# Minibinder design against an SKP1-like protein

Target, an SKP1-like protein: MAASTSATKVKLKSSDDEMFEVDEAVAHESQTIKNMIEDTGVDAPIPLPNVSSKILAKVIEYCRYHVDAAKTTDDKPAVGEEDVKTWDAEFVKVEQSVLFDLILAANYLNIKNLLDLTCQTVADMIKGKTPEEIRKTFNIKNDFTPEEEEDVRRENQWAFE

Starting binder: RKRSKKRKTESRISIMSENYKDIAKYLKKMLGGDDDDEIFLIVIIYFKSEFRKRVEELWKELQ

Modelled complex:
Amino acid sequence: MAASTSATKVKLKSSDDEMFEVDEAVAHESQTIKNMIEDTGVDAPIPLPNVSSKILAKVIEYCRYHVDAAKTTDDKPAVGEEDVKTWDAEFVKVEQSVLFDLILAANYLNIKNLLDLTCQTVADMIKGKTPEEIRKTFNIKNDFTPEEEEDVRRENQWAFE
Amino acid sequence: RKRSKKRKTESRISIMSENYKDIAKYLKKMLGGDDDDEIFLIVIIYFKSEFRKRVEELWKELQ
Repeated sequence: MAASTSATKVKLKSSDDEMFEVDEAVAHESQTIKNMIEDTGVDAPIPLPNVSSKILAKVIEYCRYHVDAAKTTDDKPAVGEEDVKTWDAEFVKVEQSVLFDLILAANYLNIKNLLDLTCQTVADMIKGKTPEEIRKTFNIKNDFTPEEEEDVRRENQWAFE
Repeated sequence: RKRSKKRKTESRISIMSENYKDIAKYLKKMLGGDDDDEIFLIVIIYFKSEFRKRVEELWKELQ
């Protein structure tokens, strides 16, 4: 289909000013980007000041895979559910700092399935572990004073009730 | 001009702070229940430490 080889493209600009060009369908996996497209159109790059180029590349990889996997022929998805789960599991085999940045990006960009995947990955890392094992897993050196820890508890008191 | 860049940095930090709160709520829900408040506190302290590192990086870029 020659007329559709250059489907509508969206230009995204990372926090470090790197440009990414993606199909509109891929951009629409982010409700935040979709809203921006509806507000300003696609003529100018859409700035993403809180997503680095390294992380944006990973986000685009995820979104493109899921757009392609969801494509149907004869009401069947192109990729089976178990293959998607396998791909997702490999996708989150990343350094902890990257995983954390993906969580932040997924929440910022409102990509629910990516947020679910990355947050579940963290939950899986801590399930069944003791506090000491978790500290080792995250290499926590306890940079916080006891007062800072109490401040964190107070700020998140809703979570302890 | 540096004042404008400072305000953009403050906005980025504010957005990150709201993201941290959203993520903390989400993680508590996924951990499922009320046991091991100490574990949740440890995870939240870790996330806050990572957030602090990123805030420091943003301020360094501003100088």

All structures and binding effects here are model predictions, and experiments might show something different.

## Binder position 41 and the two helices

Design 1 is p.Leu41Arg/p.Arg52Ala, both in the binder's helix 2. Leu41 lies against the target's Val152, Arg153 and Phe160, and Arg52 rests on the target's Phe144. For this binder, the pair is predicted to hinder binding severely, so the starting binder remains the parent sequence. No reliable bound structure emerges. Arginine at 41 would bring a positive charge to a largely apolar patch beside the target's Arg153, while alanine would uncover Phe144, and either could be responsible.

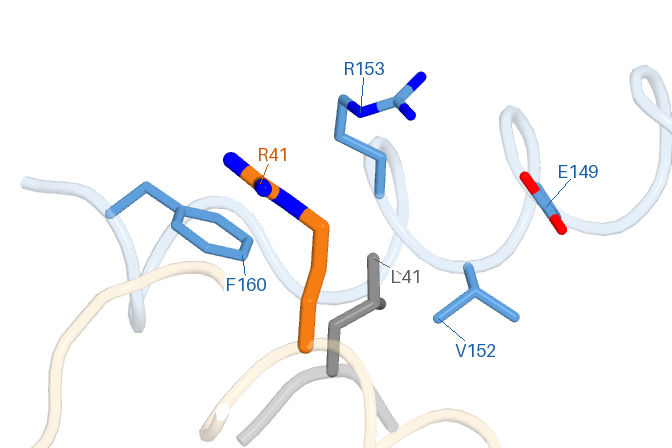
The p.Leu41Arg site with target Glu149, Val152, Arg153 and Phe160, showing the old side chain in gray, the new one in orange and the target's residues in blue. In every panel, a dashed line is a polar contact in that particular model; the discussion ignores those that don't recur across predictions.

Design 2 is p.Leu27Ala/p.Lys28Leu/p.Leu41Phe. In helix 1, Leu27 contacts the target's Cys119 and Val122, while Lys28 touches the target's Ala159 and hydrogen-bonds to its backbone. Leu41 sits as before. In the prediction, this variant is a far worse binder than the parent sequence and is dropped. Its placement on the target is uncertain. Lost apolar bulk at 27, a lost hydrogen-bond donor at 28 and a rigid ring at 41 are all plausible causes.

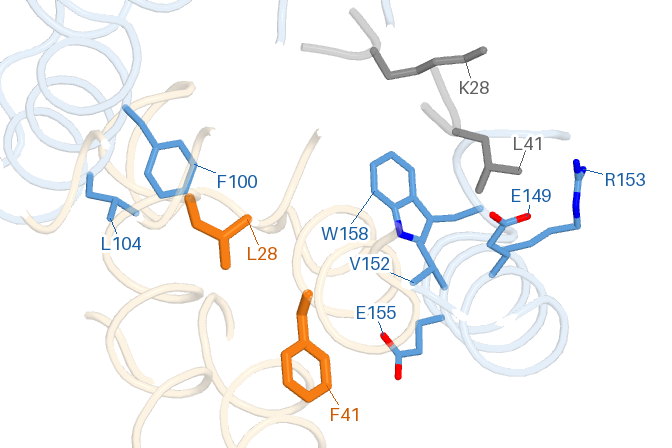
The p.Leu41Phe and p.Lys28Leu sites, overlaid on the earlier design's pose, with target residues including Val152, Arg153 and Trp158.

Design 3 is p.Asp22Gln/p.Ile23Gly/p.Leu41Trp. Besides Leu41, it replaces Asp22, which hydrogen-bonds to the target's Asn107, and Ile23, which nestles against the target's Ile103, Leu104 and Asn107. The predicted binding call is a large loss, and the parent sequence stays. The model finds no dependable complex. Glycine removes an apolar side chain and tends to destabilize a helix, and tryptophan may crowd position 41. Leu41 is never changed alone in these designs, so its own importance is unresolved.

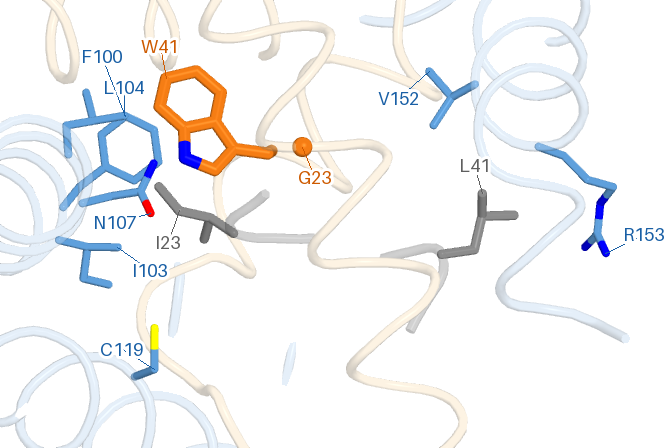
The p.Leu41Trp and p.Ile23Gly sites, overlaid on the earlier design's pose, with target residues including Ile103, Leu104, Asn107, Val152 and Arg153.

## Along helix 1 and across to helix 2

Design 4 is p.Asn19Asp. The binder's Asn19, in helix 1, hydrogen-bonds to the target's Asn107 and leans on Tyr108. Binding is computed for this mutation, which hurts it, and Asn19 is kept. The variant has no trustworthy bound pose. Aspartate is nearly the same shape but is charged and cannot donate a side-chain hydrogen bond, which suggests that the neutral amide matters here.

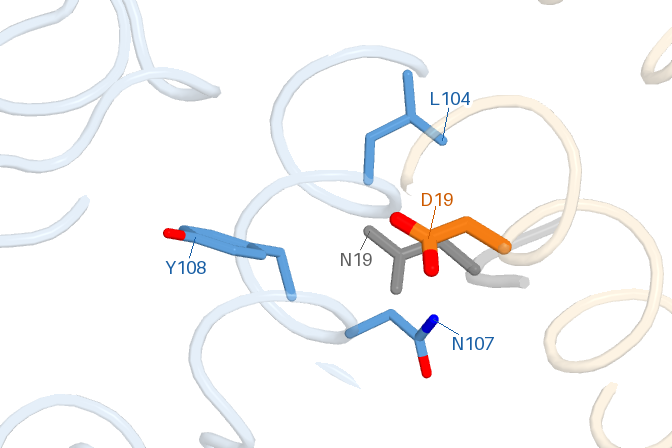
The p.Asn19Asp site with target Leu104, Asn107 and Tyr108.

Design 5 is p.Leu31Val/p.Tyr46Phe. Leu31, in helix 1, meets the target's Ala123 and Ile126, and Tyr46, in helix 2, meets the target's Phe138 and Ile140. With both mutations in place, the target is predicted to be engaged about as well as by the parent sequence, and neither is adopted. Val31 and Phe46 keep the same partners. Both sites probably rely on apolar contact, with little need for the tyrosine hydroxyl.

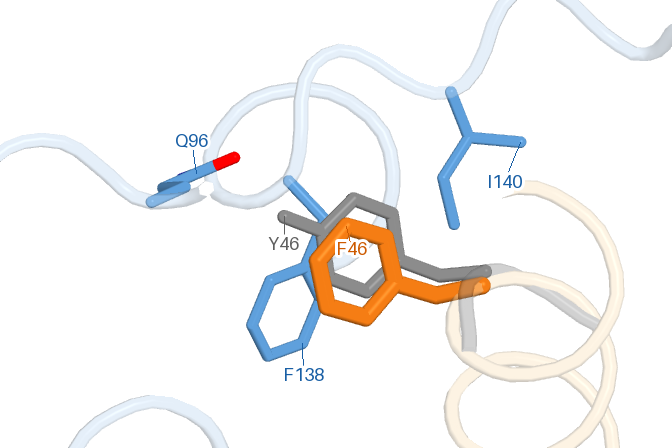
The p.Tyr46Phe site with target Gln96, Phe138 and Ile140.

Design 6 is p.Lys28Arg, replacing the helix 1 lysine that touches the target's Ala159 and bonds to its backbone. For this binder, the mutation is predicted to help binding, and the variant becomes the parent sequence. Arg28 keeps both interactions, while the binder's Ile44 loses contact with the target's Val152. These contacts do not explain the gain, though arginine's longer reach and extra donors may suit a backbone carbonyl.

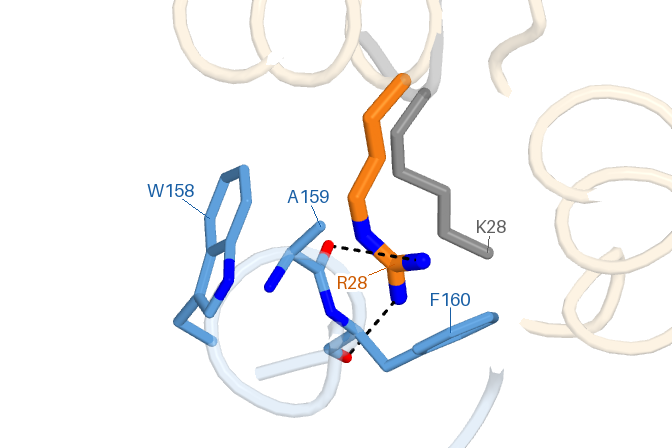
The p.Lys28Arg site with target Trp158, Ala159 and Phe160.

Design 7 is p.Arg12Glu/p.Lys25Arg/p.Ile42Met. Arg12, early in helix 1, hydrogen-bonds to the backbone of the target's Pro49, rests on Asn50 and bonds to that residue through its own backbone. Lys25 lies on the target's Trp158, and Ile42 in helix 2 contacts the target's Pro131 and Arg135. As modelled, the variant is a much worse binder than the parent sequence and is discarded. No convincing complex forms. The charge reversal at 12 is the most drastic change chemically, but the other mutations may contribute.

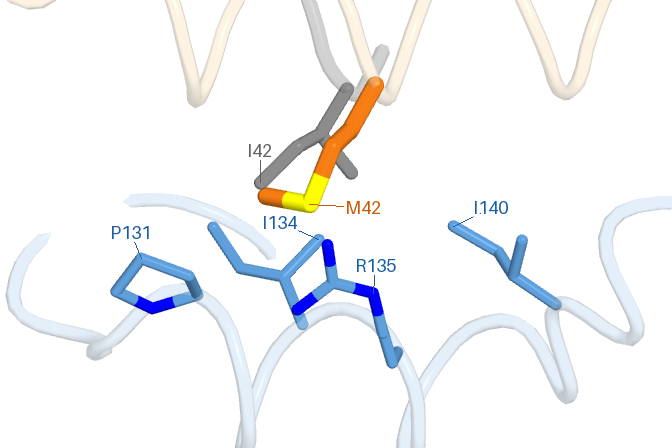
The p.Ile42Met site with target Pro131, Ile134, Arg135 and Ile140.

Design 8 is p.Arg12Met, changing only the arginine that meets the target's Pro49 and Asn50. The computed binding call is a loss, so Arg12 stays. The bound arrangement is again uncertain. Methionine offers a long side chain but, like glutamate, cannot donate a hydrogen bond from it, so the arginine's bond to this target loop probably matters.

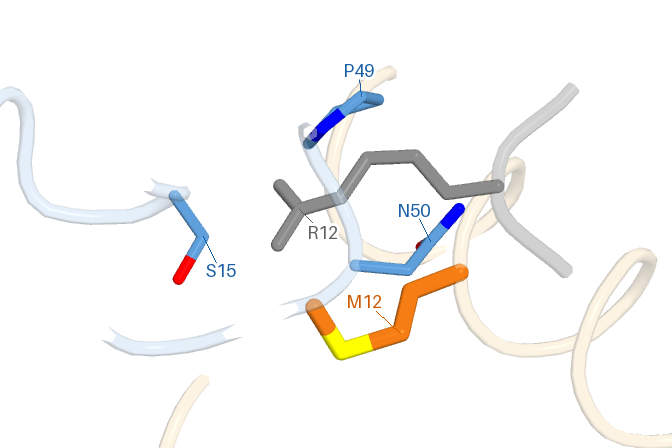
The p.Arg12Met site with target Ser15, Pro49 and Asn50.

## Facing the target's C-terminal region

Design 9 is p.Ser49Asn. The binder's Ser49, in helix 2, only grazes the target's Asp143 and Phe144. Binding is modelled for this mutation, which neither helps nor hurts appreciably, and the parent sequence stands. Asn49 makes no lasting target contact. Nearby, the binder's Ile45 trades the target's Glu149 for Ile140, and Tyr46 loses Ile140. Exchanging one short polar residue for another at the interface's edge seems to matter little.

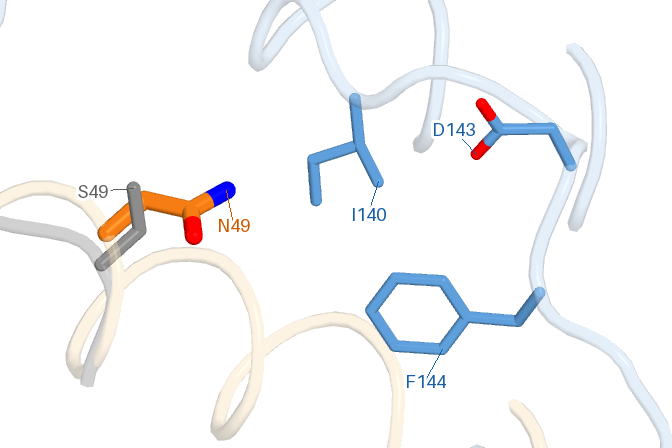
The p.Ser49Asn site with target Ile140, Asp143 and Phe144.

Design 10 is p.Tyr20His. In the parent sequence, Tyr20 of helix 1 lies against the target's Asn156 and hydrogen-bonds to it. With histidine in place, the target is predicted to be engaged far worse, and tyrosine is retained. The model cannot place the variant with confidence. The smaller, more polar ring may fall short of Asn156 or fill the space less well.

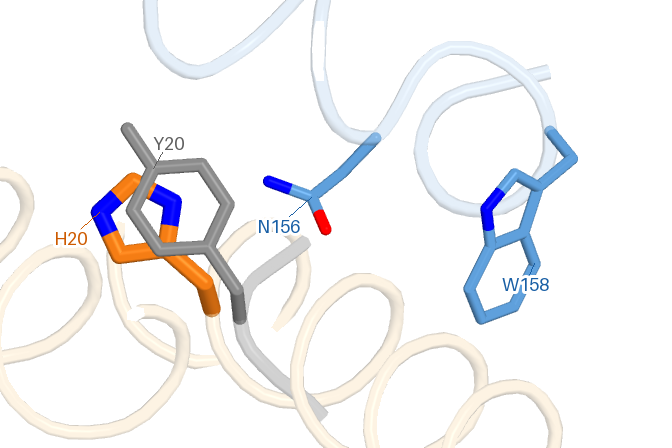
The p.Tyr20His site with target Asn156 and Trp158.

Design 11 is p.Ala24Leu. Ala24, a turn further along helix 1, touches the target's Trp158. For this binder, the mutation is predicted to help binding greatly, and it enters the parent sequence. Leu24 also contacts Trp158, and its larger apolar side chain probably covers more of the indole ring. Other contacts shift too. The binder's Met30, Ile44 and Ile45 gain the target's Ala123, Phe160 and Ile140, respectively, while Tyr26, Met30 and Tyr46 lose Leu115, Asp116 and Ile140.

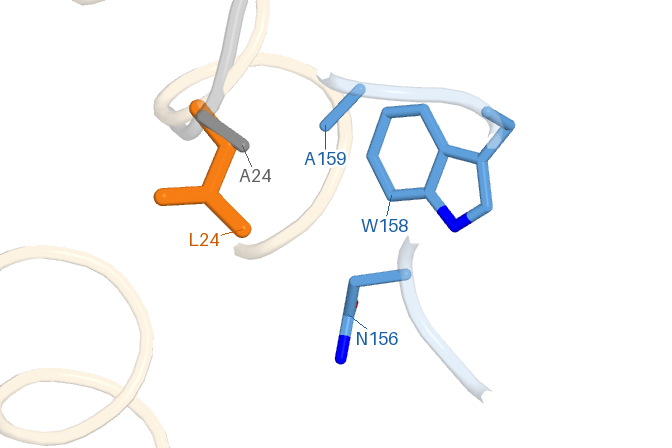
The p.Ala24Leu site with target Asn156, Trp158 and Ala159.

Design 12 is p.Asp35Val/p.Ser49Arg. Asp35, in the loop between the binder's helices, has no persistent target contact. In the current parent sequence, Ser49 hydrogen-bonds to the target's Asp143 and touches Phe144. The variant is predicted to be a better binder, and both mutations carry forward. Val35 just brushes the target's Ile126, while Arg49 hydrogen-bonds to the backbone of the target's Phe138 and Asn139. Arginine may reach carbonyls that serine and asparagine cannot, but its effect is not separated from that of Val35.

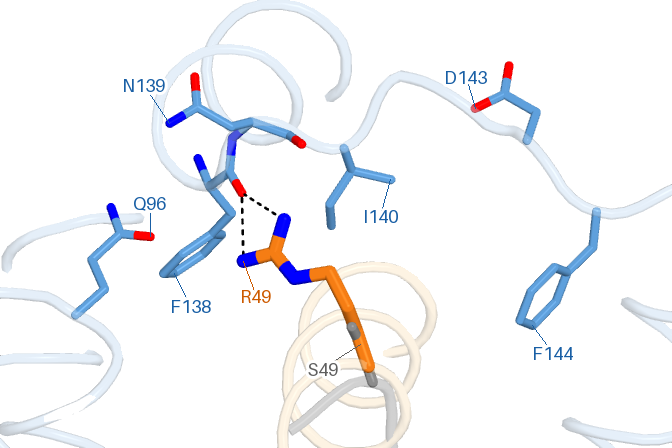
The p.Ser49Arg site with target residues including Phe138, Asn139, Asp143 and Phe144.

Design 13 is p.Ile42Leu/p.Ile45Gln/p.Tyr46Trp, all in helix 2. At this stage Ile42 contacts the target's Pro131, Ile134 and Arg135, and Ile45 contacts Ile140 and Phe144. Tyr46 touches the target's Gln96 and Phe138 and bonds to the Gln96 backbone. The predicted binding call is a gain, and this variant becomes the parent sequence.

Leu42 keeps the old partners and adds Ile140. Gln45 preserves the packing and adds a hydrogen bond to the backbone of the target's Asn142. Trp46 gives up Gln96, keeps Phe138 and reaches the target's Val122. The binder's Arg28 and Phe40 also come to rest on the target's Trp158. Fuller apolar packing and the new bond may both contribute, and no single mutation can take the credit.

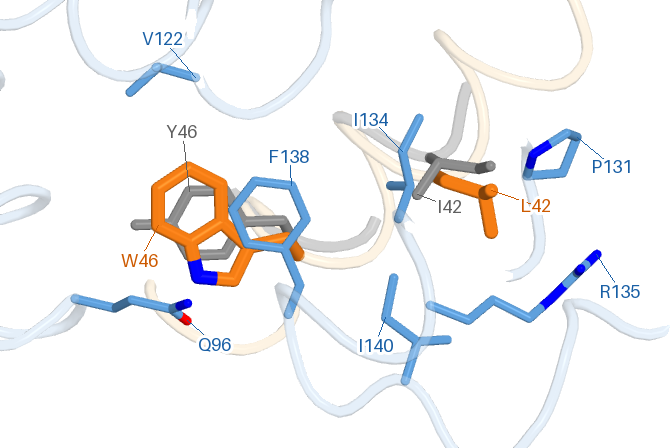
The p.Ile42Leu and p.Tyr46Trp sites with target residues including Val122, Pro131, Ile134, Phe138 and Ile140.

## Helix 1 and the connecting loop

Design 14 is p.Lys21Arg, at a helix 1 position with no stable target contact in the parent sequence. Binding is computed for this mutation, which leaves it about the same, and it is not adopted. Arg21 likewise finds no partner, and the binder's Leu31 loses the target's Ile126. Keeping the same charge away from the target would be expected to change little.

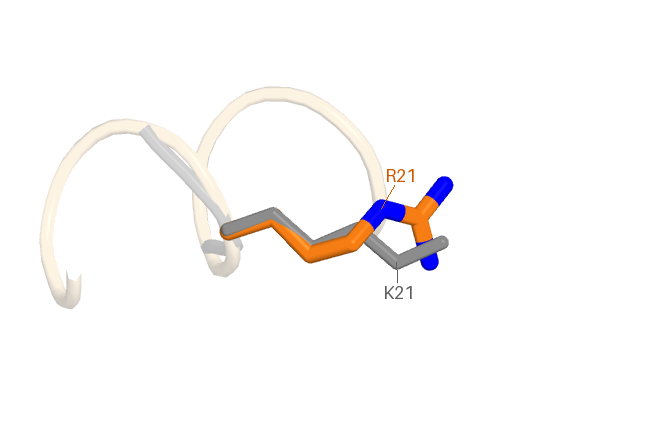
The p.Lys21Arg site, with no target residue near enough to draw.

Design 15 is p.Asp34Glu. Asp34, in the binder's loop, makes only glancing contact with the target's Lys127. With glutamate in place, the target is predicted to be engaged about as well as by the parent sequence, which is kept. Glu34 forms a salt bridge with Lys127, and the binder's Leu41 picks up the target's Arg153. The bridge may be worth little because its flexible side chains must give up water and mobility to pair.

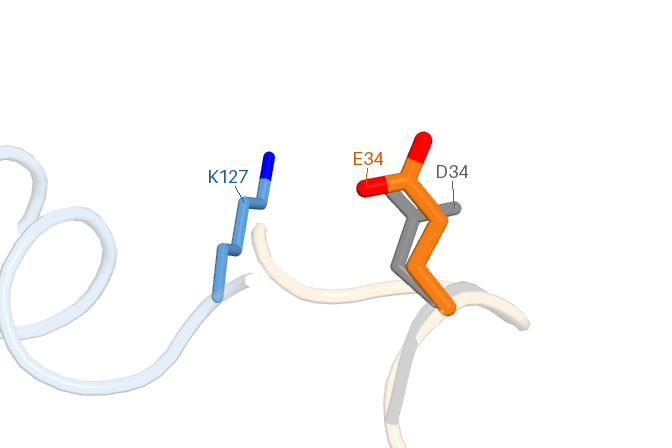
The p.Asp34Glu site with target Lys127.

Design 16 is p.Ser11Arg. Ser11, early in helix 1, has no regular contact with the target. For this binder, the mutation is predicted to be roughly binding-neutral, and it is left out. Arg11 makes no sustained contact either, so the added charge apparently has nothing to pair with.

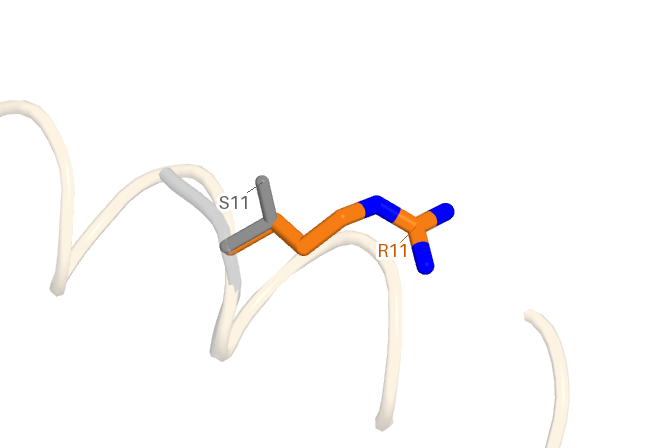
The p.Ser11Arg site, with no target residue near enough to draw.

## The whole interface

The best binder overall is design 13, which carries p.Ala24Leu/p.Lys28Arg/p.Asp35Val/p.Ile42Leu/p.Ile45Gln/p.Tyr46Trp/p.Ser49Arg. It is predicted to bind far better than the starting binder, and its interface is modelled with confidence.

Final binder: RKRSKKRKTESRISIMSENYKDILKYLRKMLGGDVDDEIFLLVIQWFKREFRKRVEELWKELQ

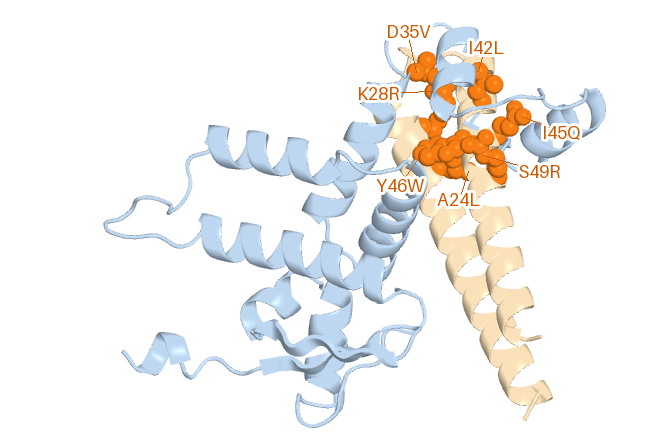
The whole final complex, with the target in pale blue, the binder in pale orange and the side chains that differ from the start as orange spheres.

The predictions favor broad apolar coverage from both binder helices. Ile23, Leu27, Met30 and Leu31 line the target's surface from Ile103 and Leu104 to Ile126. Phe40, Leu41 and Ile44 gather at the target's Phe160, while Leu42 and an aromatic residue at 46 cover Ile134, Phe138 and Ile140. The clearest single gain comes from leucine at 24, against the target's Trp158.

Around that core, the predictions favor side chains that can donate hydrogen bonds: Arg12 to the target's Pro49 backbone, Asn19 to Asn107 and Arg28 to the Ala159 backbone, with tyrosine kept at 20. Gln45 and Arg49 also bond to the target's backbone, though they are supported only in combination with other mutations. The binder's Glu38, Lys48 and Arg54 form untested salt bridges with the target's Arg135, Glu155 and Asp101.

The predictions disfavor methionine at 12, aspartate at 19 and histidine at 20. Less certainly, they argue against shrinking 23 or 27 and against charged or aromatic residues at 41. Arginine at 11 or 21 and a salt bridge from 34 bring no clear predicted benefit.